# Fitting a minibinder to a TetR/AcrR family regulator

The surface this binder covers on its target, a TetR/AcrR family transcriptional regulator, is largely helical and hydrophobic, with charged residues around its edges. The 64-residue minibinder lays its first helix along that surface, supported by a second. All structures and binding effects here are computed, and however reasonable they look, none has been measured.

Target sequence: MNARGGSGGTAESGAARTTTTGRAGRRPGGPDTRGEILRAARGSFADKGFTATSIRAIAREAAVDAALVHHYFESKDELFIEAMAIPVDPRQIAARIIDGPRDELGRRIATAFLGVWESAEGQQRMKAIFRSVVSSDEVARIMREGITQMIIQPVSKVLDVPDAHLRVTLVATQLIGLAMARYLVELEPVASVDLATLIDRLGPVLQLHLTG

Starting binder: RRRRRFDDDDDDLLLIAVKLLFFLLIGPPIYIARRLAKRRGSPNAPKIERKYQFFFDLAKKIFD

Predicted starting complex, target first:
Amino acid sequence: MNARGGSGGTAESGAARTTTTGRAGRRPGGPDTRGEILRAARGSFADKGFTATSIRAIAREAAVDAALVHHYFESKDELFIEAMAIPVDPRQIAARIIDGPRDELGRRIATAFLGVWESAEGQQRMKAIFRSVVSSDEVARIMREGITQMIIQPVSKVLDVPDAHLRVTLVATQLIGLAMARYLVELEPVASVDLATLIDRLGPVLQLHLTG
Amino acid sequence: RRRRRFDDDDDDLLLIAVKLLFFLLIGPPIYIARRLAKRRGSPNAPKIERKYQFFFDLAKKIFD
């Protein structure tokens, strides 16, 4: 009996698996194979980034054949998108931004953005994206193009004022920079301060750029 | 009255805020995968484009 599988009590070990007595033993209770593949993928993307991660490596980490990975996901591209998906319905995020006073919009943006990354899974997603960007000049150029197309150009078409671009990009840089300092660099004291305090400080800054 | 309607300006600001959050939270993996699949000539590029278009359309629909 191996202690891999959440062993239930031989004299063996600090086998205190989170999956308890038996990750291995008798716990097949209908494993979520798709979810296991996604979790393995998220870890590999967080460790190596998109380009250096392979389907075969993911399959090995999930203890499945590569063919089974392809049964659930047609490509590494699709797997990356699904592994990075946030666990919150985008419509709920949009509703929380829209529902509230105009003078607290910056606070709602900060809350929605930072709340996504605060969990362990959120931090994995942030690391995966960051590593993909920093490990490849091609991915970095793609992200610059994406910011230009998705944020900068639409703002130009809707709000014909030069400050609108600056305001929106300053909001973006504050959010990205704080997320990197807190979750990736772990720069103290920003990394350890409670989230509510951080939002109290960041919200007014974002508000200034948006409506000031 | 010569004043502009406040709802139009507020709606524009909210749309921009929602688009910003969608891109910062959801956009990077979709955009990265979309462009890399396109450069490789992947047969999956149309499916990735549809996922990208879905999120963009969702943002626009919120302000219908």
């Amino acid at each position: 009996m191996n202690a891999r599988g959440g062993s239930g009590g031989t004299a063996e070990s600090g086998a205190a698996r989170t999956t308890t007595t038996g990750r291995a033993g008798r716990r097949p209770g209908g494993p979520d194979t798709r979810g296991e593949i996604l979790r393995a993928a998220r870890g590999s993307f967080a460790d190596k980034g998109f380009t250096a991660t392979s389907i075969r490596a993911i399959a090995r980490e999930a203890a499945v054949d590569a063919a089974l990975v392809h049964h659930y996901f047609e490509s590494k591209d699709e797997l990356f998108i699904e592994a990075m998906a946030i666990p919150v319905d985008p419509r709920q995020i949009a509703a929380r931004i829209i529902d509230g006073p105009r003078d607290e919009l910056g606070r709602r943006i900060a809350t929605a953005f930072l709340g996504v990354w605060e969990s362990a899974e959120g931090q994995q997603r942030m690391k995966a994206i960051f590593r993909s960007v920093v490990s490849s000049d091609e991915v970095a150029r793609i992200m610059r193009e994406g910011i230009t197309q998705m944020i900068i150009q639409p703002v130009s078409k809707v709000l014909d004022v030069p400050d609108a671009h600056l305001r929106v990009t300053l909001v973006a840089t504050q959010l990205i920079g704080l997320a990197m300092a807190r979750y990736l660099v772990e720069l103290e004291p920003v990394a350890s301060v409670d989230l509510a305090t951080l939002i109290d400080r960041l919200g007014p800054v974002l508000q200034l750029h948006l409506t000031g | 009255r010569r004043r502009r309607r406040f709802d139009d300006d507020d709606d524009d600001l909210l749309l921009i805020a929602v688009k910003l959050l969608f891109f910062l939270l959801i956009g990077p993996p979709i955009y990265i995968a979309r462009r890399l699949a396109k450069r490789r000539g992947s047969p999956n590029a149309p499916k990735i484009e549809r996922k990208y278009q879905f999120f963009f359309d969702l943002a626009k629909k919120i302000f219908d």

Each mutant is compared with its parent, the best design so far. Changed residues always belong to the binder, and the partners they touch belong to the target.

## 1. I26Y

Binder Ile26 rests against target Ile86 and Pro90. What does tyrosine do here?

Result: The mutant is expected to be a stronger binder and becomes the parent. Tyr26 keeps both contacts, reaches Ile93 and hydrogen-bonds to the Val88 backbone. Its ring and hydroxyl probably suit a loop offering both nonpolar surface and an available backbone group.

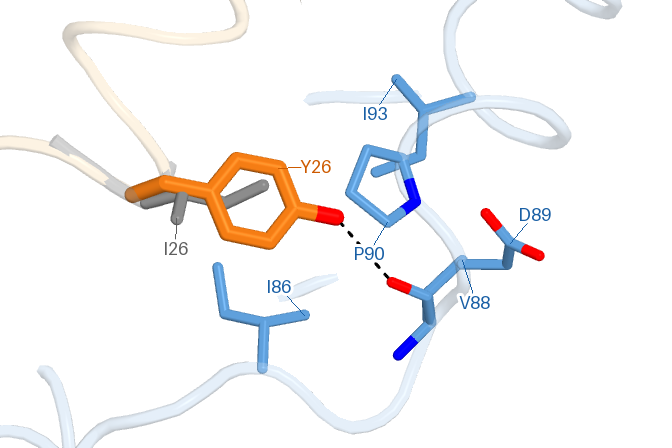
I26Y, with the old side chain gray, the new one orange, and target Ile86, Val88, Pro90 and Ile93 blue. The close-ups each come from a single predicted structure, whose polar contacts are dashed; the text goes by what most predictions agree on, which may be fewer bonds.

## 2. I16L + R40K

Ile16 touches target Val155, Leu159 and Val168, while Arg40 forms a salt bridge with Asp77. How do their close relatives fare?

Result: They come out far behind in the prediction. Leu16 loses Leu159, and Lys40 has no lasting partner. The missing salt bridge may matter, but neither change is tested alone.

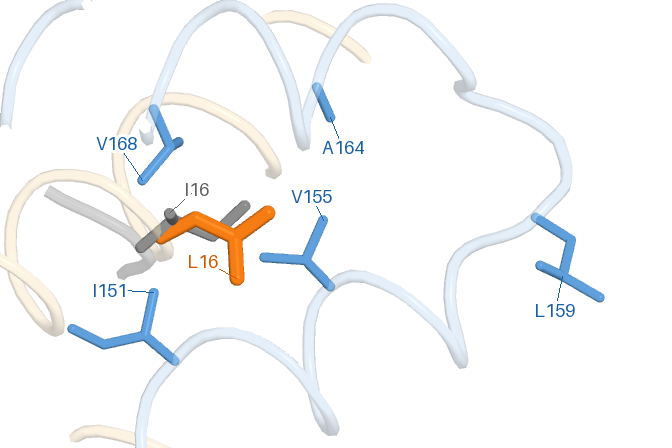
I16L beside target Val155, Leu159 and Val168.

## 3. V18A

Val18 lies against target Ala94 and Ile97. What if it shrinks to alanine?

Result: V18A comes out ahead in the prediction and is kept. Ala18 touches Ile97 and Ile98, and its smaller, helix-friendly side chain may fit more easily between the helices.

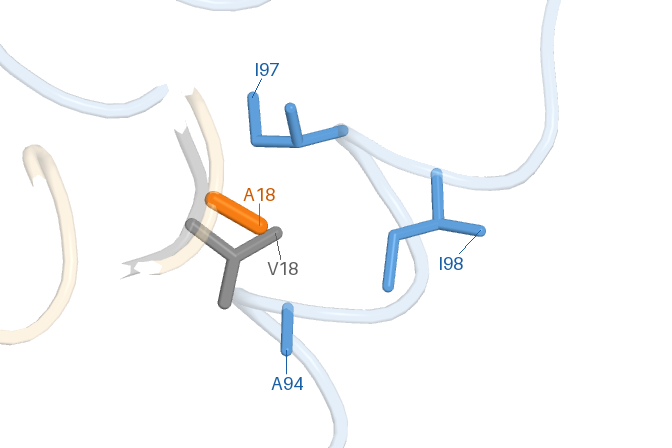
V18A facing target Ala94, Ile97 and Ile98.

## 4. A59E

Ala59, in the second helix, touches target Met150. How does glutamate compare?

Result: A weaker binder is expected. Glu59 still meets Met150, so the likely cost is placing a charge against a nonpolar side chain.

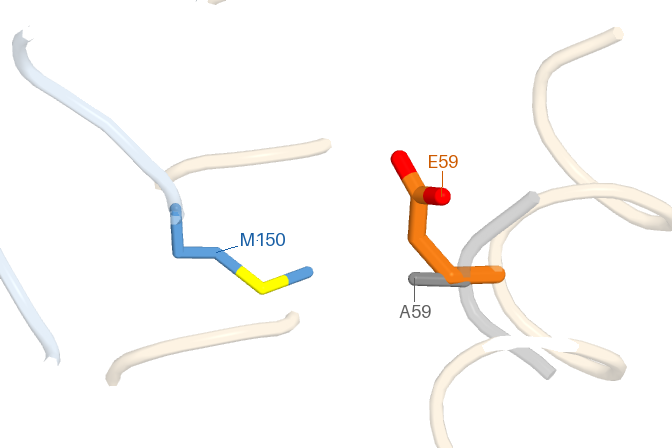
A59E next to target Met150.

## 5. I32W

Ile32 contacts target Phe80, Ser132 and Val133. What happens with tryptophan?

Result: The prediction puts it behind. Trp32 gains Phe50, Ile81, Met84, Val139 and a hydrogen bond to Asp77, but binder Pro29 and Tyr31 each lose an interaction. The bulky ring may shift the helix.

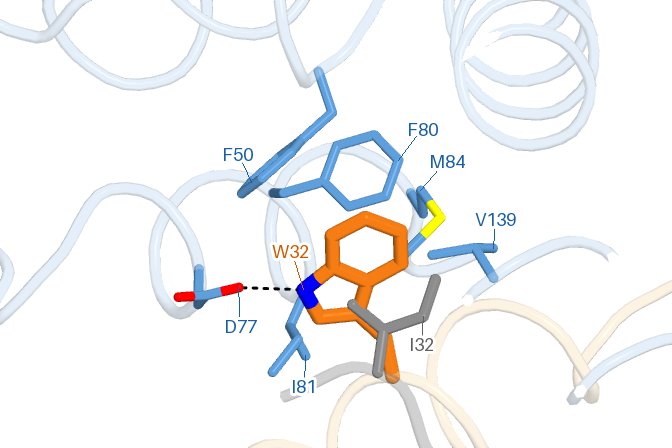
I32W among target Phe50, Asp77, Phe80 and Met84, with the old binder overlaid on the new pose.

## 6. P28S + N44S

Pro28 grazes target Ile129, and Asn44 sits against Ser75. What do two serines do?

Result: This mutant is expected to be a weaker binder. Ser28 meets Met143, Ser44 only brushes Ser75 and Asp77, and binder Leu24 loses target Leu175 and Ile176. Either change might loosen the central packing.

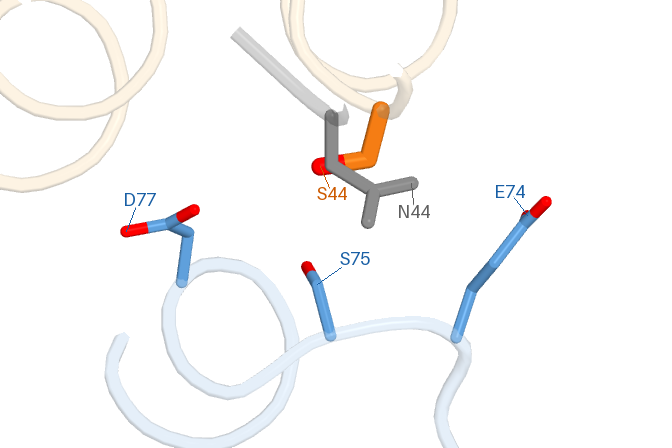
N44S near target Glu74, Ser75 and Asp77.

## 7. P29I

Pro29, within the first helix, nestles against target Phe80, Met84 and Ile129. How does isoleucine fare?

Result: It falls far behind in the prediction. Ile29 keeps Met84 and Ile129 but loses Phe80. Proline may give the helix a local shape that matches this surface.

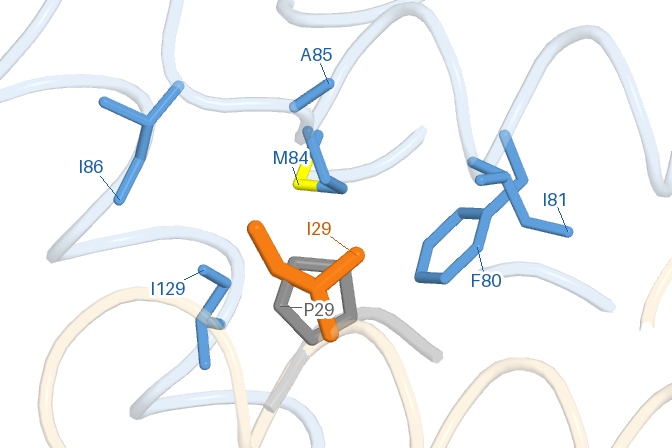
P29I among target Phe80, Met84 and Ile129.

## 8. K19R + R39K

Lys19 lightly touches target Met150, Ile151 and Pro154, while Arg39 pairs with Glu138. What if lysine and arginine trade places?

Result: A stronger binder is expected, and both changes carry forward. Arg19 lies against Pro154 and hydrogen-bonds to the Met150 backbone, while Lys39 only skims Glu138. The new bond plausibly outweighs the lost salt bridge, though the changes are not separated.

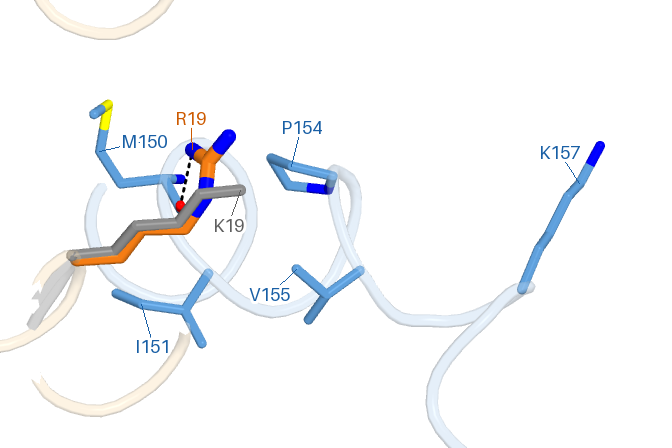
K19R beside target Met150, Ile151 and Pro154.

## 9. R3Y + D12N + L21Y + F23S

Arg3 has no regular partner, and Asp12 touches target Leu159. Leu21 contacts Ile93, Ile97 and Phe113, while Phe23 covers Met143, Gly146, Ile147 and Met150. What follows from changing all four?

Result: The mutant comes out far behind in the prediction and cannot be placed reliably on the target. Adding polarity at binder positions 21 and 23 is a possible cause.

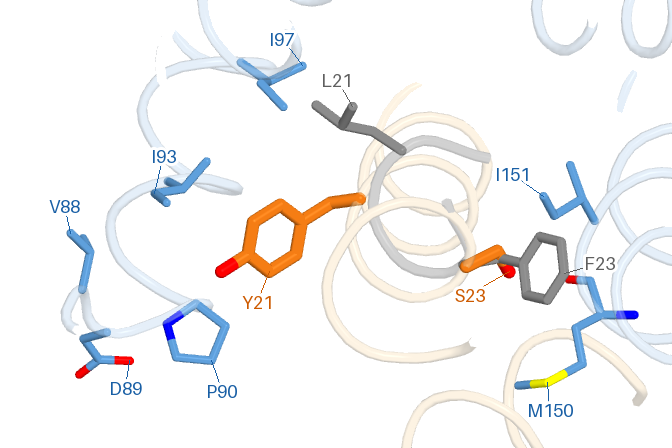
L21Y and F23S with target Ile93, Ile97, Met150 and Ile151.

## 10. D10E + F23L + R40Y + S42I

Asp10 pairs with target Arg102, and Phe23 covers the Gly146 patch. Arg40 touches Phe50 and pairs with Asp77, which Ser42 grazes. How does this set of changes fare?

Result: A much weaker binder is expected, with a placement too uncertain to read contacts from. Losing the binder's Phe23 ring or Arg40 charge could contribute.

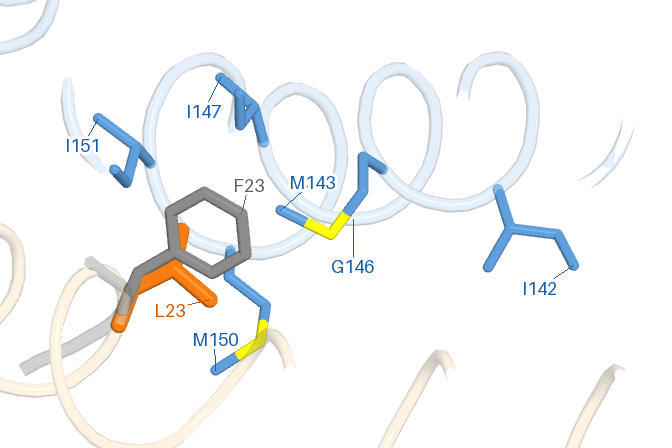
F23L with target Met143, Gly146, Ile147 and Met150.

## 11. I62L

Ile62, near the binder's end, rests on target Pro90 and Arg91. Does its isomer behave differently?

Result: Leucine comes out behind in the prediction. It touches the same residues, so the contacts offer no explanation.

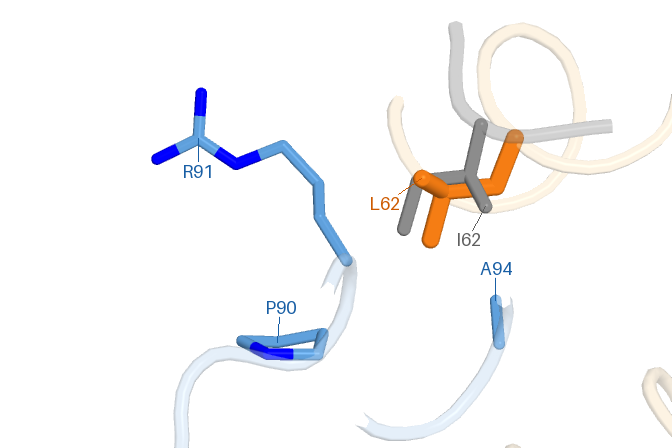
I62L beside target Pro90, Arg91 and Ala94.

## 12. L25Y + Y31N

Leu25 fills a pocket of target Ile86, Ile93, Phe113, Val116 and Trp117. Tyr31 lies along Ile142, Glu145 and Gly146 and hydrogen-bonds to Gln149. What happens when both change?

Result: The mutant is expected to be a far weaker binder. Tyr25 bonds to the Ala112 backbone but loses Trp117, and Asn31 retains only Ile142. Both a crowded pocket and lost ring contacts could be responsible.

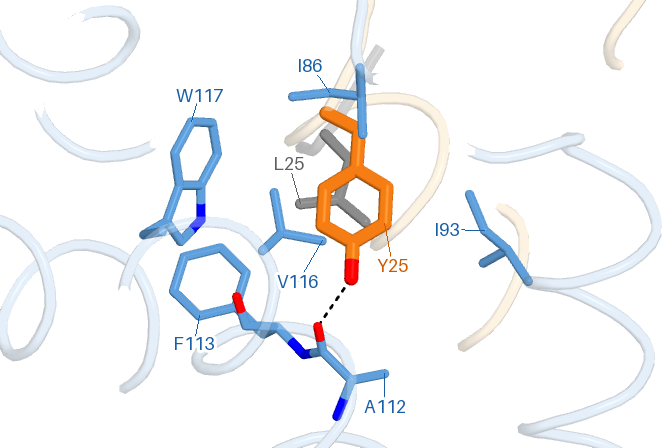
L25Y among target Ala112, Phe113, Val116 and Trp117.

## 13. L13A

Leu13, early in the first helix, contacts target Leu105 and Leu210. What does alanine do here?

Result: The prediction places it behind the parent. Ala13 only just reaches Leu105, Leu210 and Thr211, suggesting that this patch needs a longer nonpolar side chain.

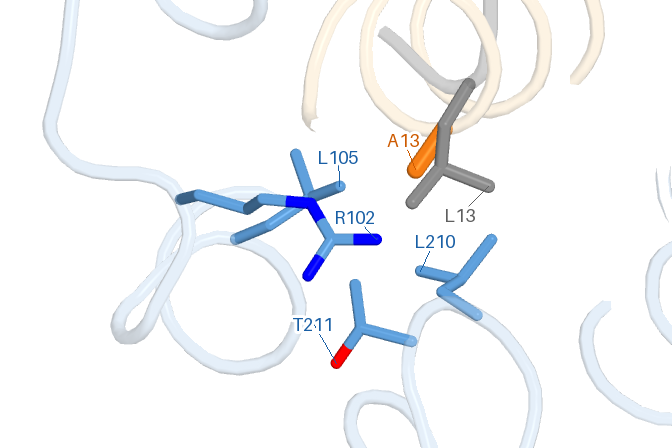
L13A near target Leu105, Leu210 and Thr211.

## 14. Y52F

Tyr52 hydrogen-bonds to target Gln149. What if its hydroxyl goes?

Result: The prediction is about level, and the parent stays. Phe52 merely brushes Gln149, so the bond seems to add little, perhaps because water can replace it.

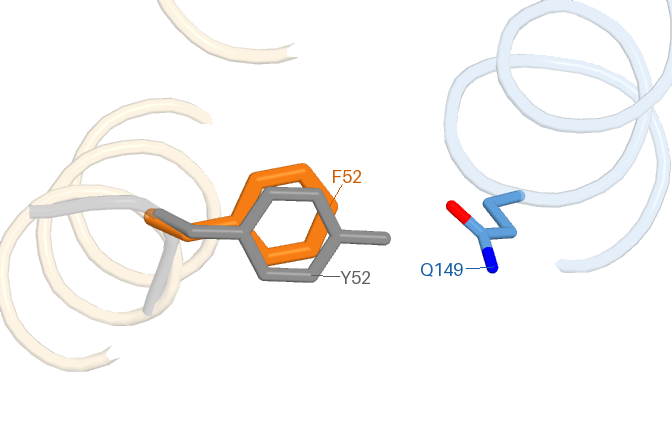
Y52F next to target Gln149.

## 15. D12P + I16S + F22W + L25I

Asp12 touches target Leu159, and Ile16 meets Val155, Leu159 and Val168. Phe22 spans Pro90 and Met150, while Leu25 occupies the Trp117 pocket. What do these changes do together?

Result: They come out ahead in the prediction, and all are kept. Pro12 skims Val158 and Leu159, Ser16 loses Val168, Trp22 retains only Met150, and Ile25 keeps the whole pocket. Binder Leu13 gains target Arg102 and Leu159, and binder Leu14 gains Ile98. The start of the helix may settle better, but no single change can be credited.

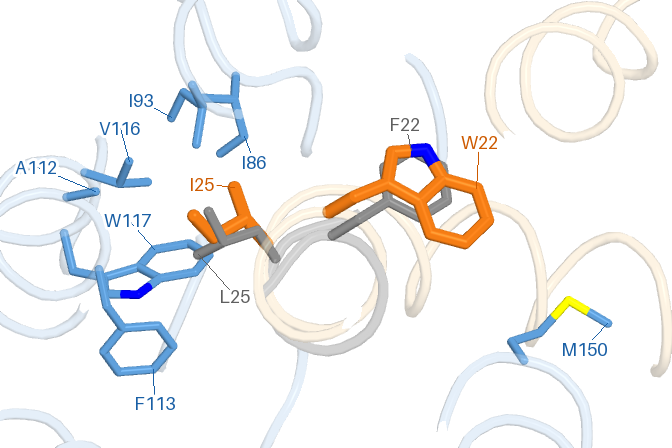
L25I and F22W with target Ile86, Phe113, Trp117 and Met150.

## 16. K51Y

Lys51, in the second helix, forms a salt bridge with target Glu78. How does tyrosine compare?

Result: A far weaker binder is expected, although Tyr51 touches Ile81 and hydrogen-bonds to Glu78 and Glu82. This acidic patch probably favors a positive charge over neutral contacts.

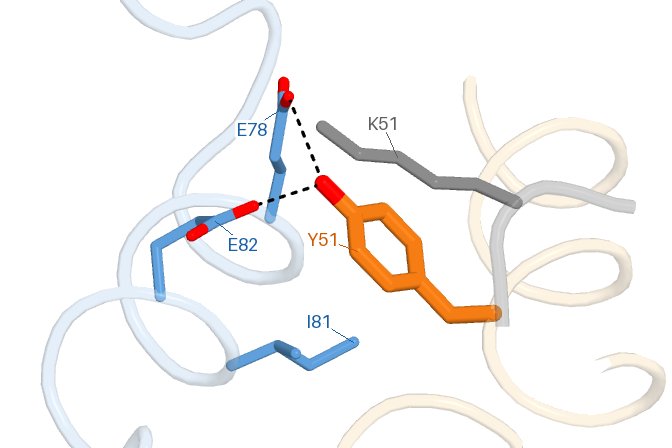
K51Y facing target Glu78, Ile81 and Glu82.

## 17. R19K + Y26L

Arg19 and Tyr26 hydrogen-bond to the target backbone at Met150 and Val88, respectively. What happens with lysine and leucine?

Result: The pair lands far behind in the prediction. Both side chains keep their packing partners but lose those bonds, and binder Phe23 loses target Met143 and Gly146. The backbone bonds likely matter, in unknown shares.

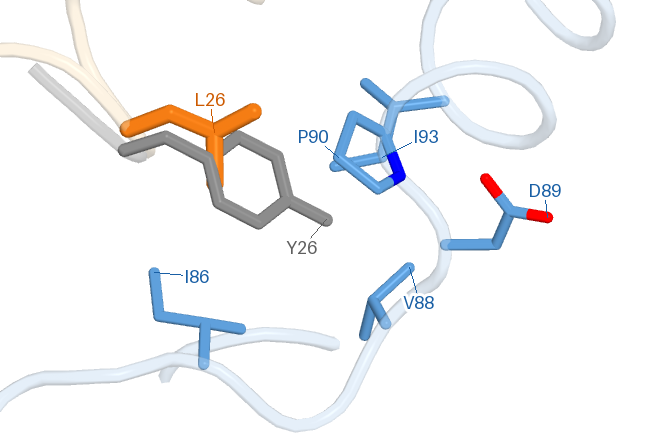
Y26L beside target Ile86, Val88, Pro90 and Ile93.

## 18. P12E + R19K + Y31D + K51E

Pro12 skims target Val158 and Leu159, Arg19 bonds to Met150, Tyr31 lies along the helix bearing Gln149, and Lys51 pairs with Glu78. How do three acids and a lysine fare?

Result: This is expected to be a much weaker binder. Glu12, Lys19 and Asp31 hold no stable contacts, and Glu51 sits near the like-charged Glu78. Repulsion and lost packing probably combine.

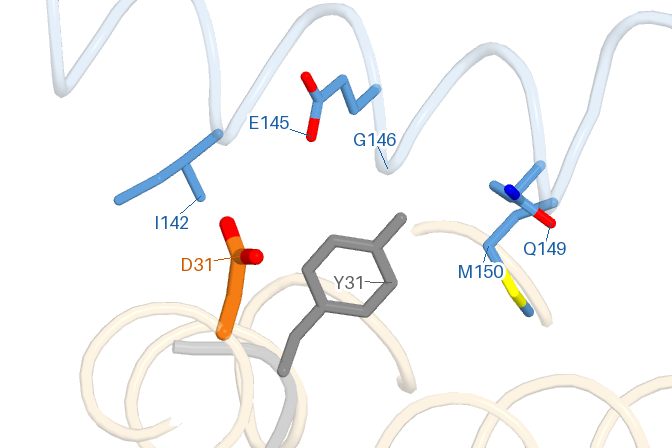
Y31D near target Ile142, Glu145 and Gln149.

## What this target wants from a binder

The best design is mutant 15, carrying D12P + I16S + V18A + K19R + F22W + L25I + I26Y + R39K. It comes out far ahead of the start in the prediction, with a confidently modelled interface.

Final binder: RRRRRFDDDDDPLLLSAARLLWFLIYGPPIYIARRLAKKRGSPNAPKIERKYQFFFDLAKKIFD

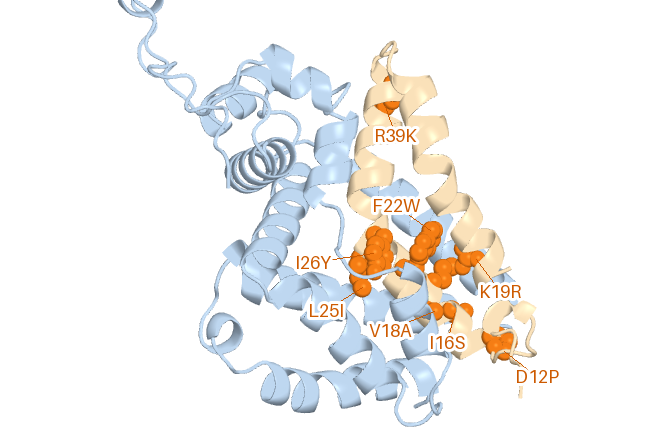
The final complex, with the target pale blue, the binder pale orange and side chains that differ from the start as orange spheres.

The predictions favor a hydrophobic first helix, with binder Leu13, Leu20, Leu21, Phe23 and Leu24 carrying much of the interface and leucine or isoleucine at 25. Shape appears to matter: alanine is preferred at 18, proline at 29, and isoleucine at 32 and 62. Binder Tyr26 and probably Arg19 add useful bonds to the target backbone, Tyr31 lays a ring along a target helix, and Lys51 answers the acidic edge.

They disfavor shortening binder Leu13, putting tryptophan at 32, removing the positive charge at 51 and placing an acid at 59. Polar replacements at 21, 23, 25 and 31 also look risky, though they appear only alongside other changes. Extra contacts alone do not ensure stronger predicted binding.